# Shaping a minibinder for a DUF469 protein

The target is a DUF469 domain-containing protein from Burkholderiaceae, and the sequence used here may be a single domain of it. Its binding site spans a largely hydrophobic patch of strands, an acidic helix, a basic helix near the N-terminus and several loops.

Target sequence: MSKRHNRRQRKKLHLDEFQEFGFFVAAKYQDQLDARDREDLLDEFLAFIEANGMLAAVSTDTCVDAYLISEAARGSATEDHRQLVRAWLENRSELNGIEVRELSDAWYPPVTVI

The binder is a 71-residue minibinder that meets this site with its first two helices and the loop between them.

Starting design: QRHERAQRRFVRKIARRIVEEYLGEFSFEEYKYAIYNQALFLMGLPPNTNDPALQRLTAEVLAEVLEELAQ

Structure prediction before any mutation:
């Protein structure tokens, strides 16, 4: 016995063609970078992200931890996005320890209200 | 500040998605809870983490989204 979702159910549950992927990135500032230079670098990172059709949630006040998703109403971050961001981070001498994780489901676990 | 604007745009996408998909199904507090916890999850934080700044941002963004959809 198999169970299937219709299109409306798949859209609401973010399944199959309605899955949306994002990815996590991390990087460390060089020790000598002062607070202003760190803020300027974060601003440049976010401007780059926005210019390439993505949105970022930064969990700290650094470029160390960020989750990236597509800015489109429906759509995923892509492997091309991952490679663009990796290149940008790797070209910054202010940063080391670059990590760009694989695409992950941006809507897991399922939405809950309580 | 660009960081604050970026975080607002991120939460706004989550809010629009949840409100549109569950339109008419939740109270304001239920929408807020769902949006807040999705944002926490994507940021790598446990569900129901107490982050008052993120809670206020979520409520502000939710109110804006609901107003836009009512027009």
């Amino acid at each position: 016995m198999s169970k299937r979702h219709n299109r409306r159910q798949r859209k609401k549950l973010h399944l199959d063609e309605f899955q949306e992927f994002g990815f996590f990135v991390a990087a460390k500032y060089q020790d000598q970078l002062d607070a202003r230079d760190r803020e300027d670098l974060l601003d440049e990172f976010l401007a780059f992200i926005e210019a390439n059709g993505m949105l970022a949630a930064v969990s700290t006040d650094t470029c160390v931890d960020a989750y990236l998703i597509s800015e489109a109403a429906r759509g995923s971050a892509t492997e091309d996005h991952r490679q663009l961001v990796r290149a940008w981070l790797e070209n910054r001498s202010e940063l080391n320890g670059i990590e760009v994780r694989e695409l992950s489901d941006a809507w897991y676990p399922p939405v809950t209200v309580i | 500040q660009r960081h604050e604007r970026a975080q607002r745009r991120f939460v706004r996408k989550i809010a629009r998605r949840i409100v549109e998909e569950y339109l008419g199904e939740f109270s304001f507090e239920e929408y807020k809870y769902a949006i807040y916890n999705q944002a926490l999850f994507l940021m790598g934080l446990p569900p129901n983490t107490n982050d008052p700044a993120l809670q206020r941002l979520t409520a502000e963004v939710l109110a804006e989204v609901l107003e836009e959809l009512a027009q």

Every structure and every effect on binding described here is computed, not measured. Each step makes one substitution in the binder and compares the result with the baseline, the best design up to that point.

## Along helix 1 and across to helix 2

The first step, Arg5Lys, leaves predicted binding about the same. Arg5, in helix 1, only grazes the target's Glu50, and lysine finds no lasting partner. With little contact to lose and the charge preserved, the swap appears to matter little. The starting design remains the baseline.

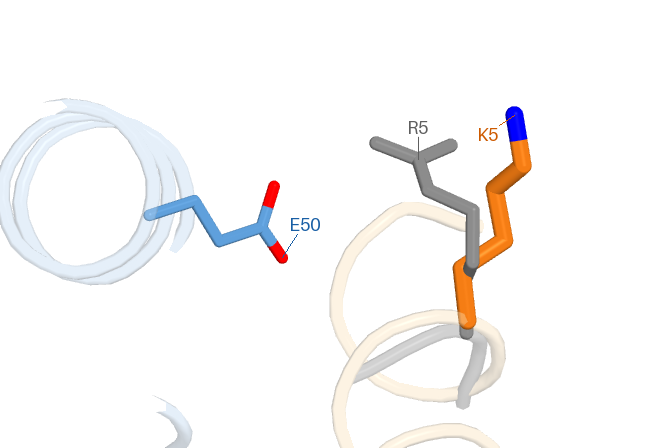
Arg5Lys near target Glu50, with the old side chain in gray, the new one in orange and the target in blue. Dashes in these pictures mark polar contacts in a single prediction; the description keeps to bonds found in a majority of the models.

Further along helix 1, Ile18Tyr also makes no real difference to predicted binding. Isoleucine rests against the target's Trp107 and Val111, whereas tyrosine keeps only Trp107, and binder Tyr33 loses touch with target Thr112. Those contacts near the target's C-terminus may be dispensable. Ile18 stays.

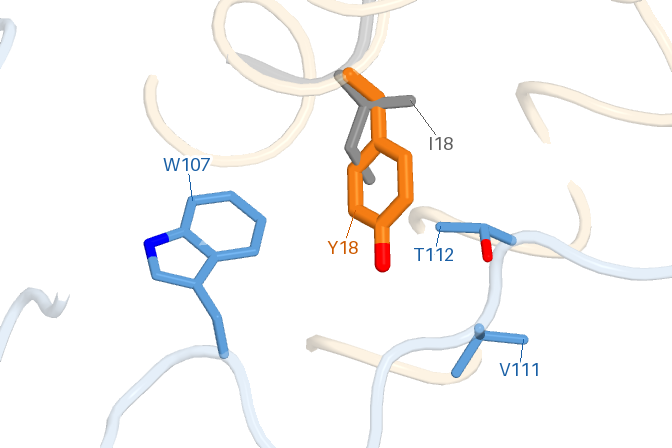
Ile18Tyr with target Trp107, Val111 and Thr112.

Met43Lys, in helix 2, makes predicted binding stronger. Methionine lies against the target's Ala57 and Ser59, while lysine hydrogen-bonds to the backbone of Val58 between them. Binder Glu21 also gains contact with target Lys11. An amine on a flexible arm seems to suit this stretch of backbone better than nonpolar packing does, and Lys43 joins the baseline.

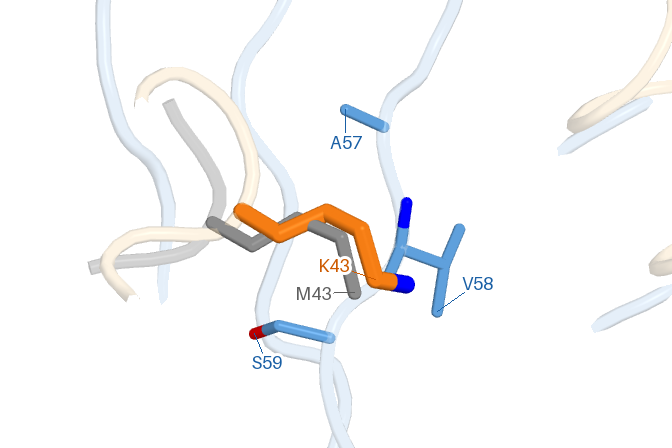
Met43Lys beside target Ala57, Val58 and Ser59.

With Glu21Arg, late in helix 1, predicted binding is far weaker. Glutamate touches the target's Lys11 and hydrogen-bonds to its His14, but arginine contacts target Leu13 instead. Other losses include the salt bridge from binder Lys13 to target Glu20. A positive charge is probably unwelcome beside this basic segment, and the baseline keeps Glu21.

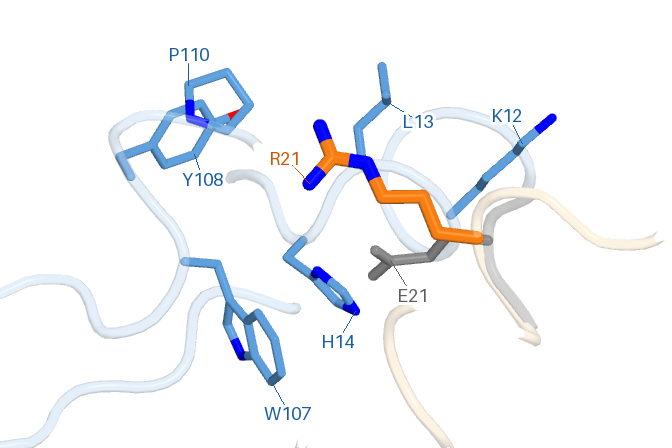
Glu21Arg near target Lys12, Leu13, His14 and Trp107, with the old binder laid onto the new pose.

## The strand patch and the target's Trp107

Lys43Arg weakens predicted binding, so lysine stays. Arginine gives up the hydrogen bond to the target's Val58 backbone and settles against Ala57 and Ser59, much as methionine does. Positive charge alone is evidently not enough, and lysine's advantage likely lies in how its smaller tip meets the backbone.

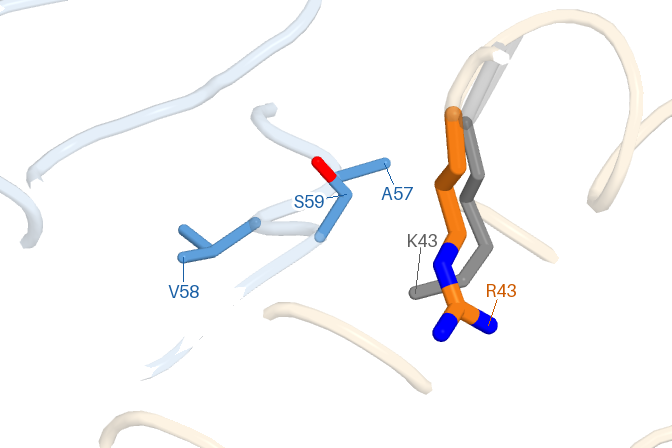
Lys43Arg beside target Ala57, Val58 and Ser59.

Predicted binding holds about level with Gln7Leu. Glutamine has no consistent partner at this helix 1 position, while leucine reaches the target's Ala57. Binder Phe10 gains contact with target Tyr67, but binder Glu21 loses target Lys11. The gains and the loss may offset each other, and the substitution is not kept.

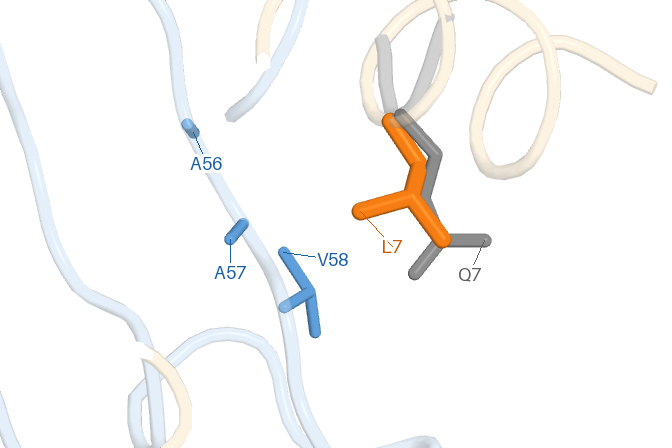
Gln7Leu with target Ala56, Ala57 and Val58.

Ile14Leu, midway along helix 1, gives weaker predicted binding. Both side chains lean on the target's Trp107, so the contacts do not explain the difference. The baseline retains isoleucine.

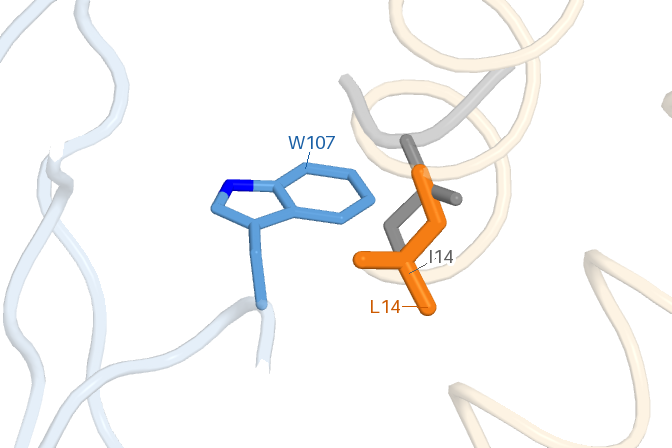
Ile14Leu next to target Trp107.

## Charges near the target's N-terminus

In the loop between the binder's helices, Glu25Tyr makes predicted binding much weaker. Glutamate forms salt bridges with the target's Arg8 and Lys12, while tyrosine holds on to nothing steadily. Binder Ile14 also parts from target Trp107. A neutral ring apparently cannot stand in for a carboxylate facing this basic helix, and Glu25 stays.

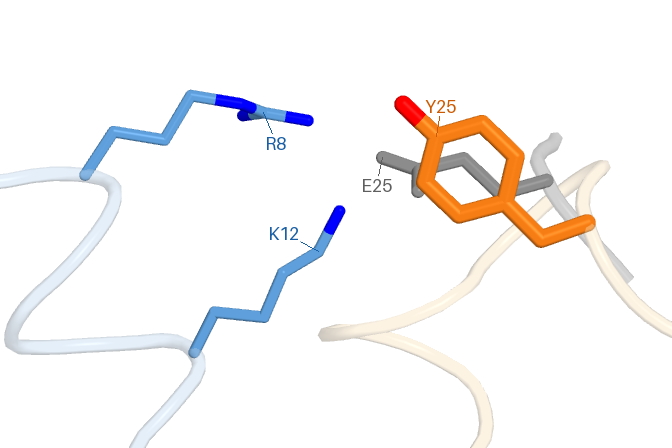
Glu25Tyr with target Arg8 and Lys12.

Lys13Asp, in helix 1, likewise leaves predicted binding far weaker and is dropped. Lysine uses its whole length: it lies across the target's Leu55 and Ile69, forms a salt bridge with target Glu20, and hydrogen-bonds to the backbone of target Ser70 and Ala72. Aspartate keeps only Leu55. It is probably too short and unfavorably charged, and new contacts from binder Arg17, Phe41 and Lys43 do not compensate.

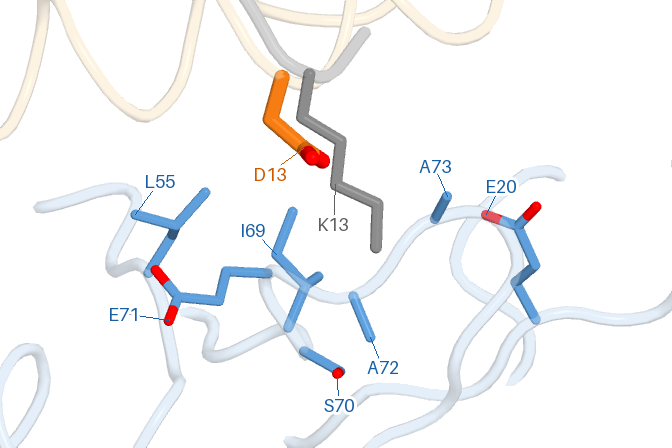
Lys13Asp among target Glu20, Leu55, Ile69, Ser70 and Ala72.

## The two ends of helix 1

His3Leu strengthens predicted binding. Histidine touches the target's Leu46, and leucine keeps that contact while also reaching Val58 in the strands. Elsewhere, binder Phe41 gains target Trp107, while binder Arg17 and Tyr22 give up some contact. A fully nonpolar side chain plausibly fits better between these hydrophobic target residues. Leu3 is carried forward alongside Lys43.

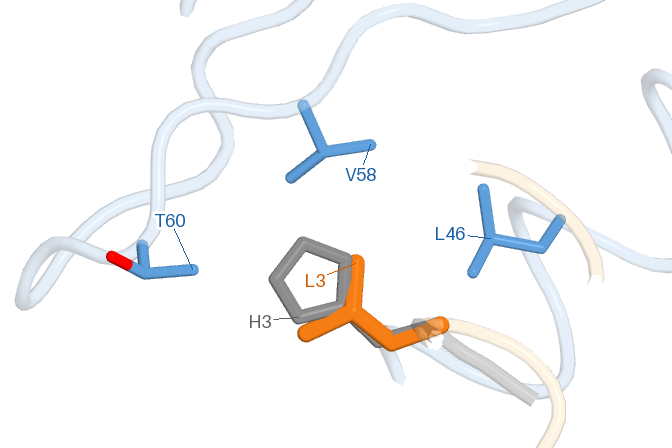
His3Leu with target Leu46, Val58 and Thr60.

At the helix's other end, the binder substitution Glu20Asp leaves predicted binding essentially unchanged. Either acid forms salt bridges with the target's Lys11 and Arg74, whose long, flexible side chains can presumably accommodate the shorter reach. The baseline keeps glutamate.

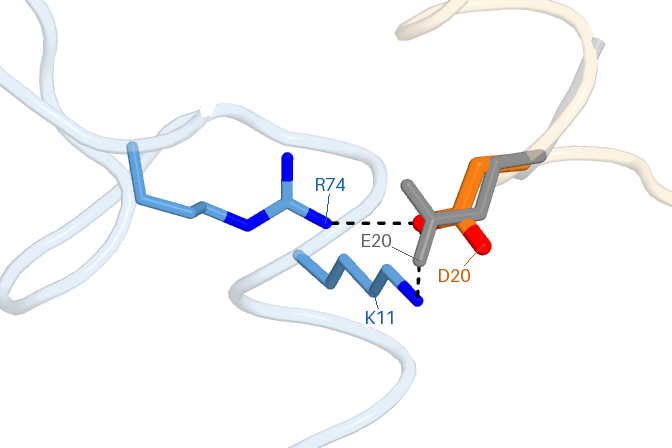
Binder Glu20Asp with target Lys11 and Arg74.

## Helix 2 and the target's C-terminal loop

Predicted binding becomes far weaker with Phe41Val. The phenyl ring covers the target's Ala106, Trp107 and Tyr108, whereas valine touches only Pro109. Over in helix 1, binder Glu20 loses its salt bridges to target Lys11 and Arg74. The broad ring may help seat the whole binder, and it stays.

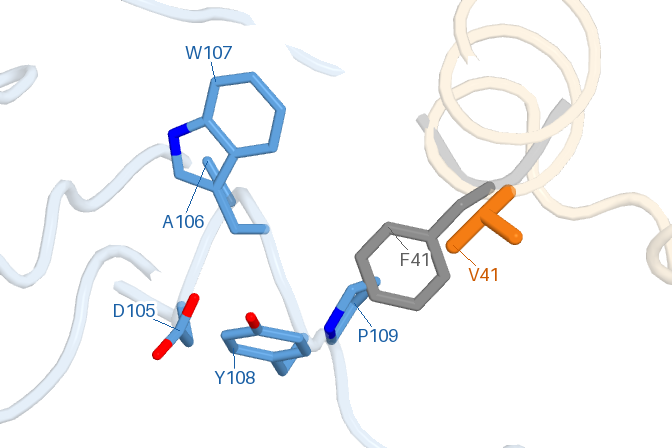
Phe41Val against the target stretch from Asp105 to Pro109.

Next door, Leu42Tyr gives weaker predicted binding and is set aside. Leucine sits against the target's Tyr67 and Ala106. Tyrosine adds target Ala57 and Ile69, plus a hydrogen bond to the Ala106 backbone. However, binder Phe41 loses target Ala106, and binder Arg9 and Glu20 also lose contacts. The larger ring may make its gains at the expense of other residues.

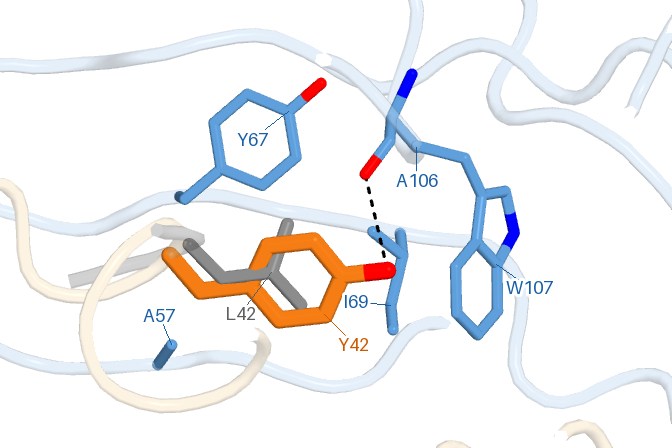
Leu42Tyr among target Ala57, Tyr67, Ile69, Ala106 and Trp107.

## Facing the target's acidic helix

Ala6Leu, in helix 1, sharply weakens predicted binding. Alanine tucks against the target's Leu46, and leucine extends to Glu50 as well. Despite gains for binder Arg2 and Phe10, binder Arg9 stops resting on target Glu50, and binder Phe41 loses target Ala106 and Trp107. The extra bulk probably shifts a closely fitted helix, and Ala6 is retained.

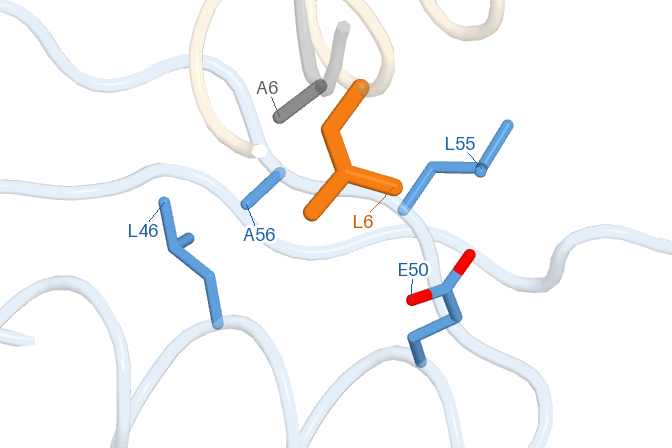
Ala6Leu with target Leu46, Glu50, Leu55 and Ala56.

Arg2Leu has no clear effect on predicted binding. Both residues lie along the target's Asp43, Leu46 and Ala47. The salt bridge to target Glu50 disappears and a backbone hydrogen bond with Asp43 appears, suggesting that this charge pair is replaceable. Arg2 remains in the baseline.

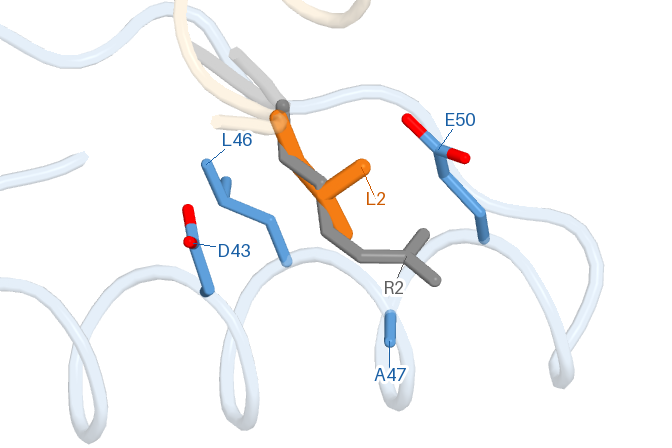
Arg2Leu along target Asp43, Leu46, Ala47 and Glu50.

## From the C-terminal loop to the strands

With Gln38Ile, in helix 2, predicted binding is much weaker. Both side chains touch the target's Trp107, but only glutamine's amide can hydrogen-bond to the backbone of the flanking Ala106 and Tyr108. Binder Glu20, Glu21 and Glu25 also lose polar contacts. The amide likely holds helix 2 in register with this loop, and Gln38 stays.

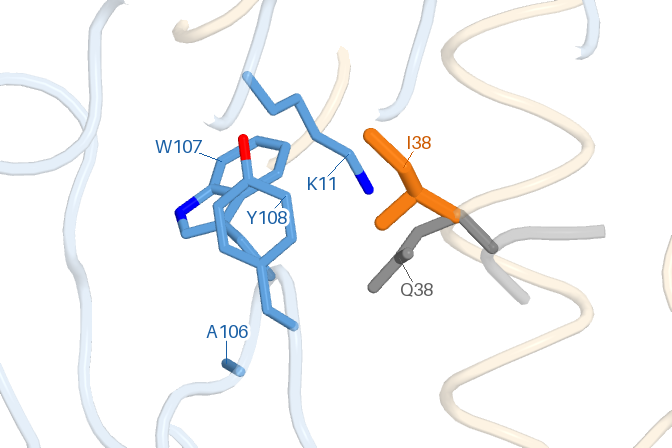
Gln38Ile with target Lys11, Ala106, Trp107 and Tyr108.

Phe10Leu, in helix 1, yields stronger predicted binding. Phenylalanine contacts the target's Ala56 and Ala57, and leucine adds Ile69. Binder Glu20 gains packing against target Lys11, while binder Arg9 loses its salt bridge to target Glu50. The smaller, branched side chain may nestle into the strands more easily than a flat ring. Leu10 enters the baseline.

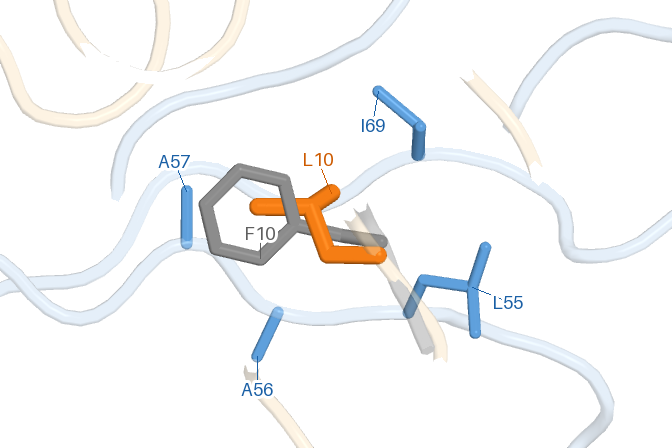
Phe10Leu over target Leu55, Ala56, Ala57 and Ile69.

At the neighboring position, Arg9Tyr makes predicted binding far weaker and is not kept. Arginine stretches across the target's Glu50 and Leu55 and forms a salt bridge with its Glu71. The tyrosine variant cannot be placed reliably on the target, so its contacts are unknown. Losing a positive charge among acidic residues is a possible cause.

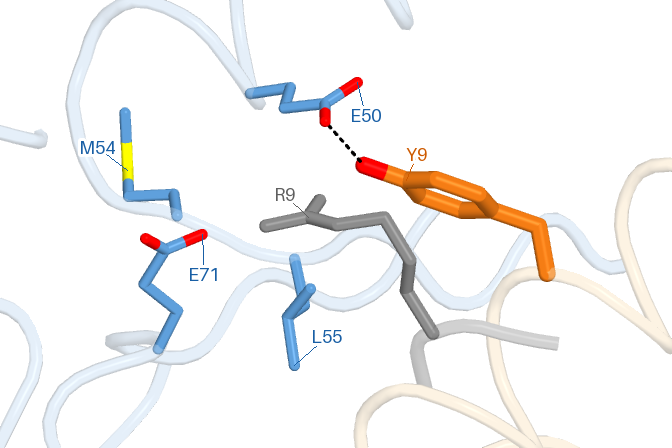
Arg9Tyr near target Glu50, Met54, Leu55 and Glu71.

## The whole interface

The best design carries His3Leu, Phe10Leu and Met43Lys. Its predicted binding is far stronger than that of the starting design, and its interface is modelled with confidence.

Final design: QRLERAQRRLVRKIARRIVEEYLGEFSFEEYKYAIYNQALFLKGLPPNTNDPALQRLTAEVLAEVLEELAQ

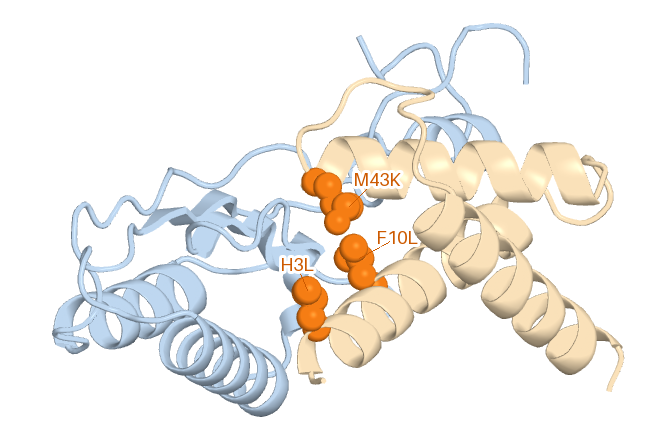
The final complex, with the target in pale blue, the binder in pale orange and the side chains that differ from the start as orange spheres.

Over the target's strands and nearby Leu46, the predictions favor nonpolar side chains of modest size: leucine at binder positions 3, 10 and 42, and a small alanine at 6. Around the target's Trp107, they favor isoleucine at binder position 14, a broad phenylalanine at 41 and a glutamine at 38 that can bond to the loop's backbone.

They also favor complementary charges. Binder Arg9 and Lys13 pair with target Glu71 and Glu20, respectively, while binder Glu21 and Glu25 face the target's basic N-terminal segment, where either acid serves at binder position 20. At binder position 43, lysine reaching the target backbone is preferred to both methionine and arginine. Binder positions 2, 5, 7 and 18 tolerate the substitutions tried.

For strong predicted binding, avoid reversing or removing the charges at binder positions 9, 13, 21 and 25, adding bulk at 6 or 42, shrinking the side chain at 41, or trading the amide at 38 for a purely nonpolar group.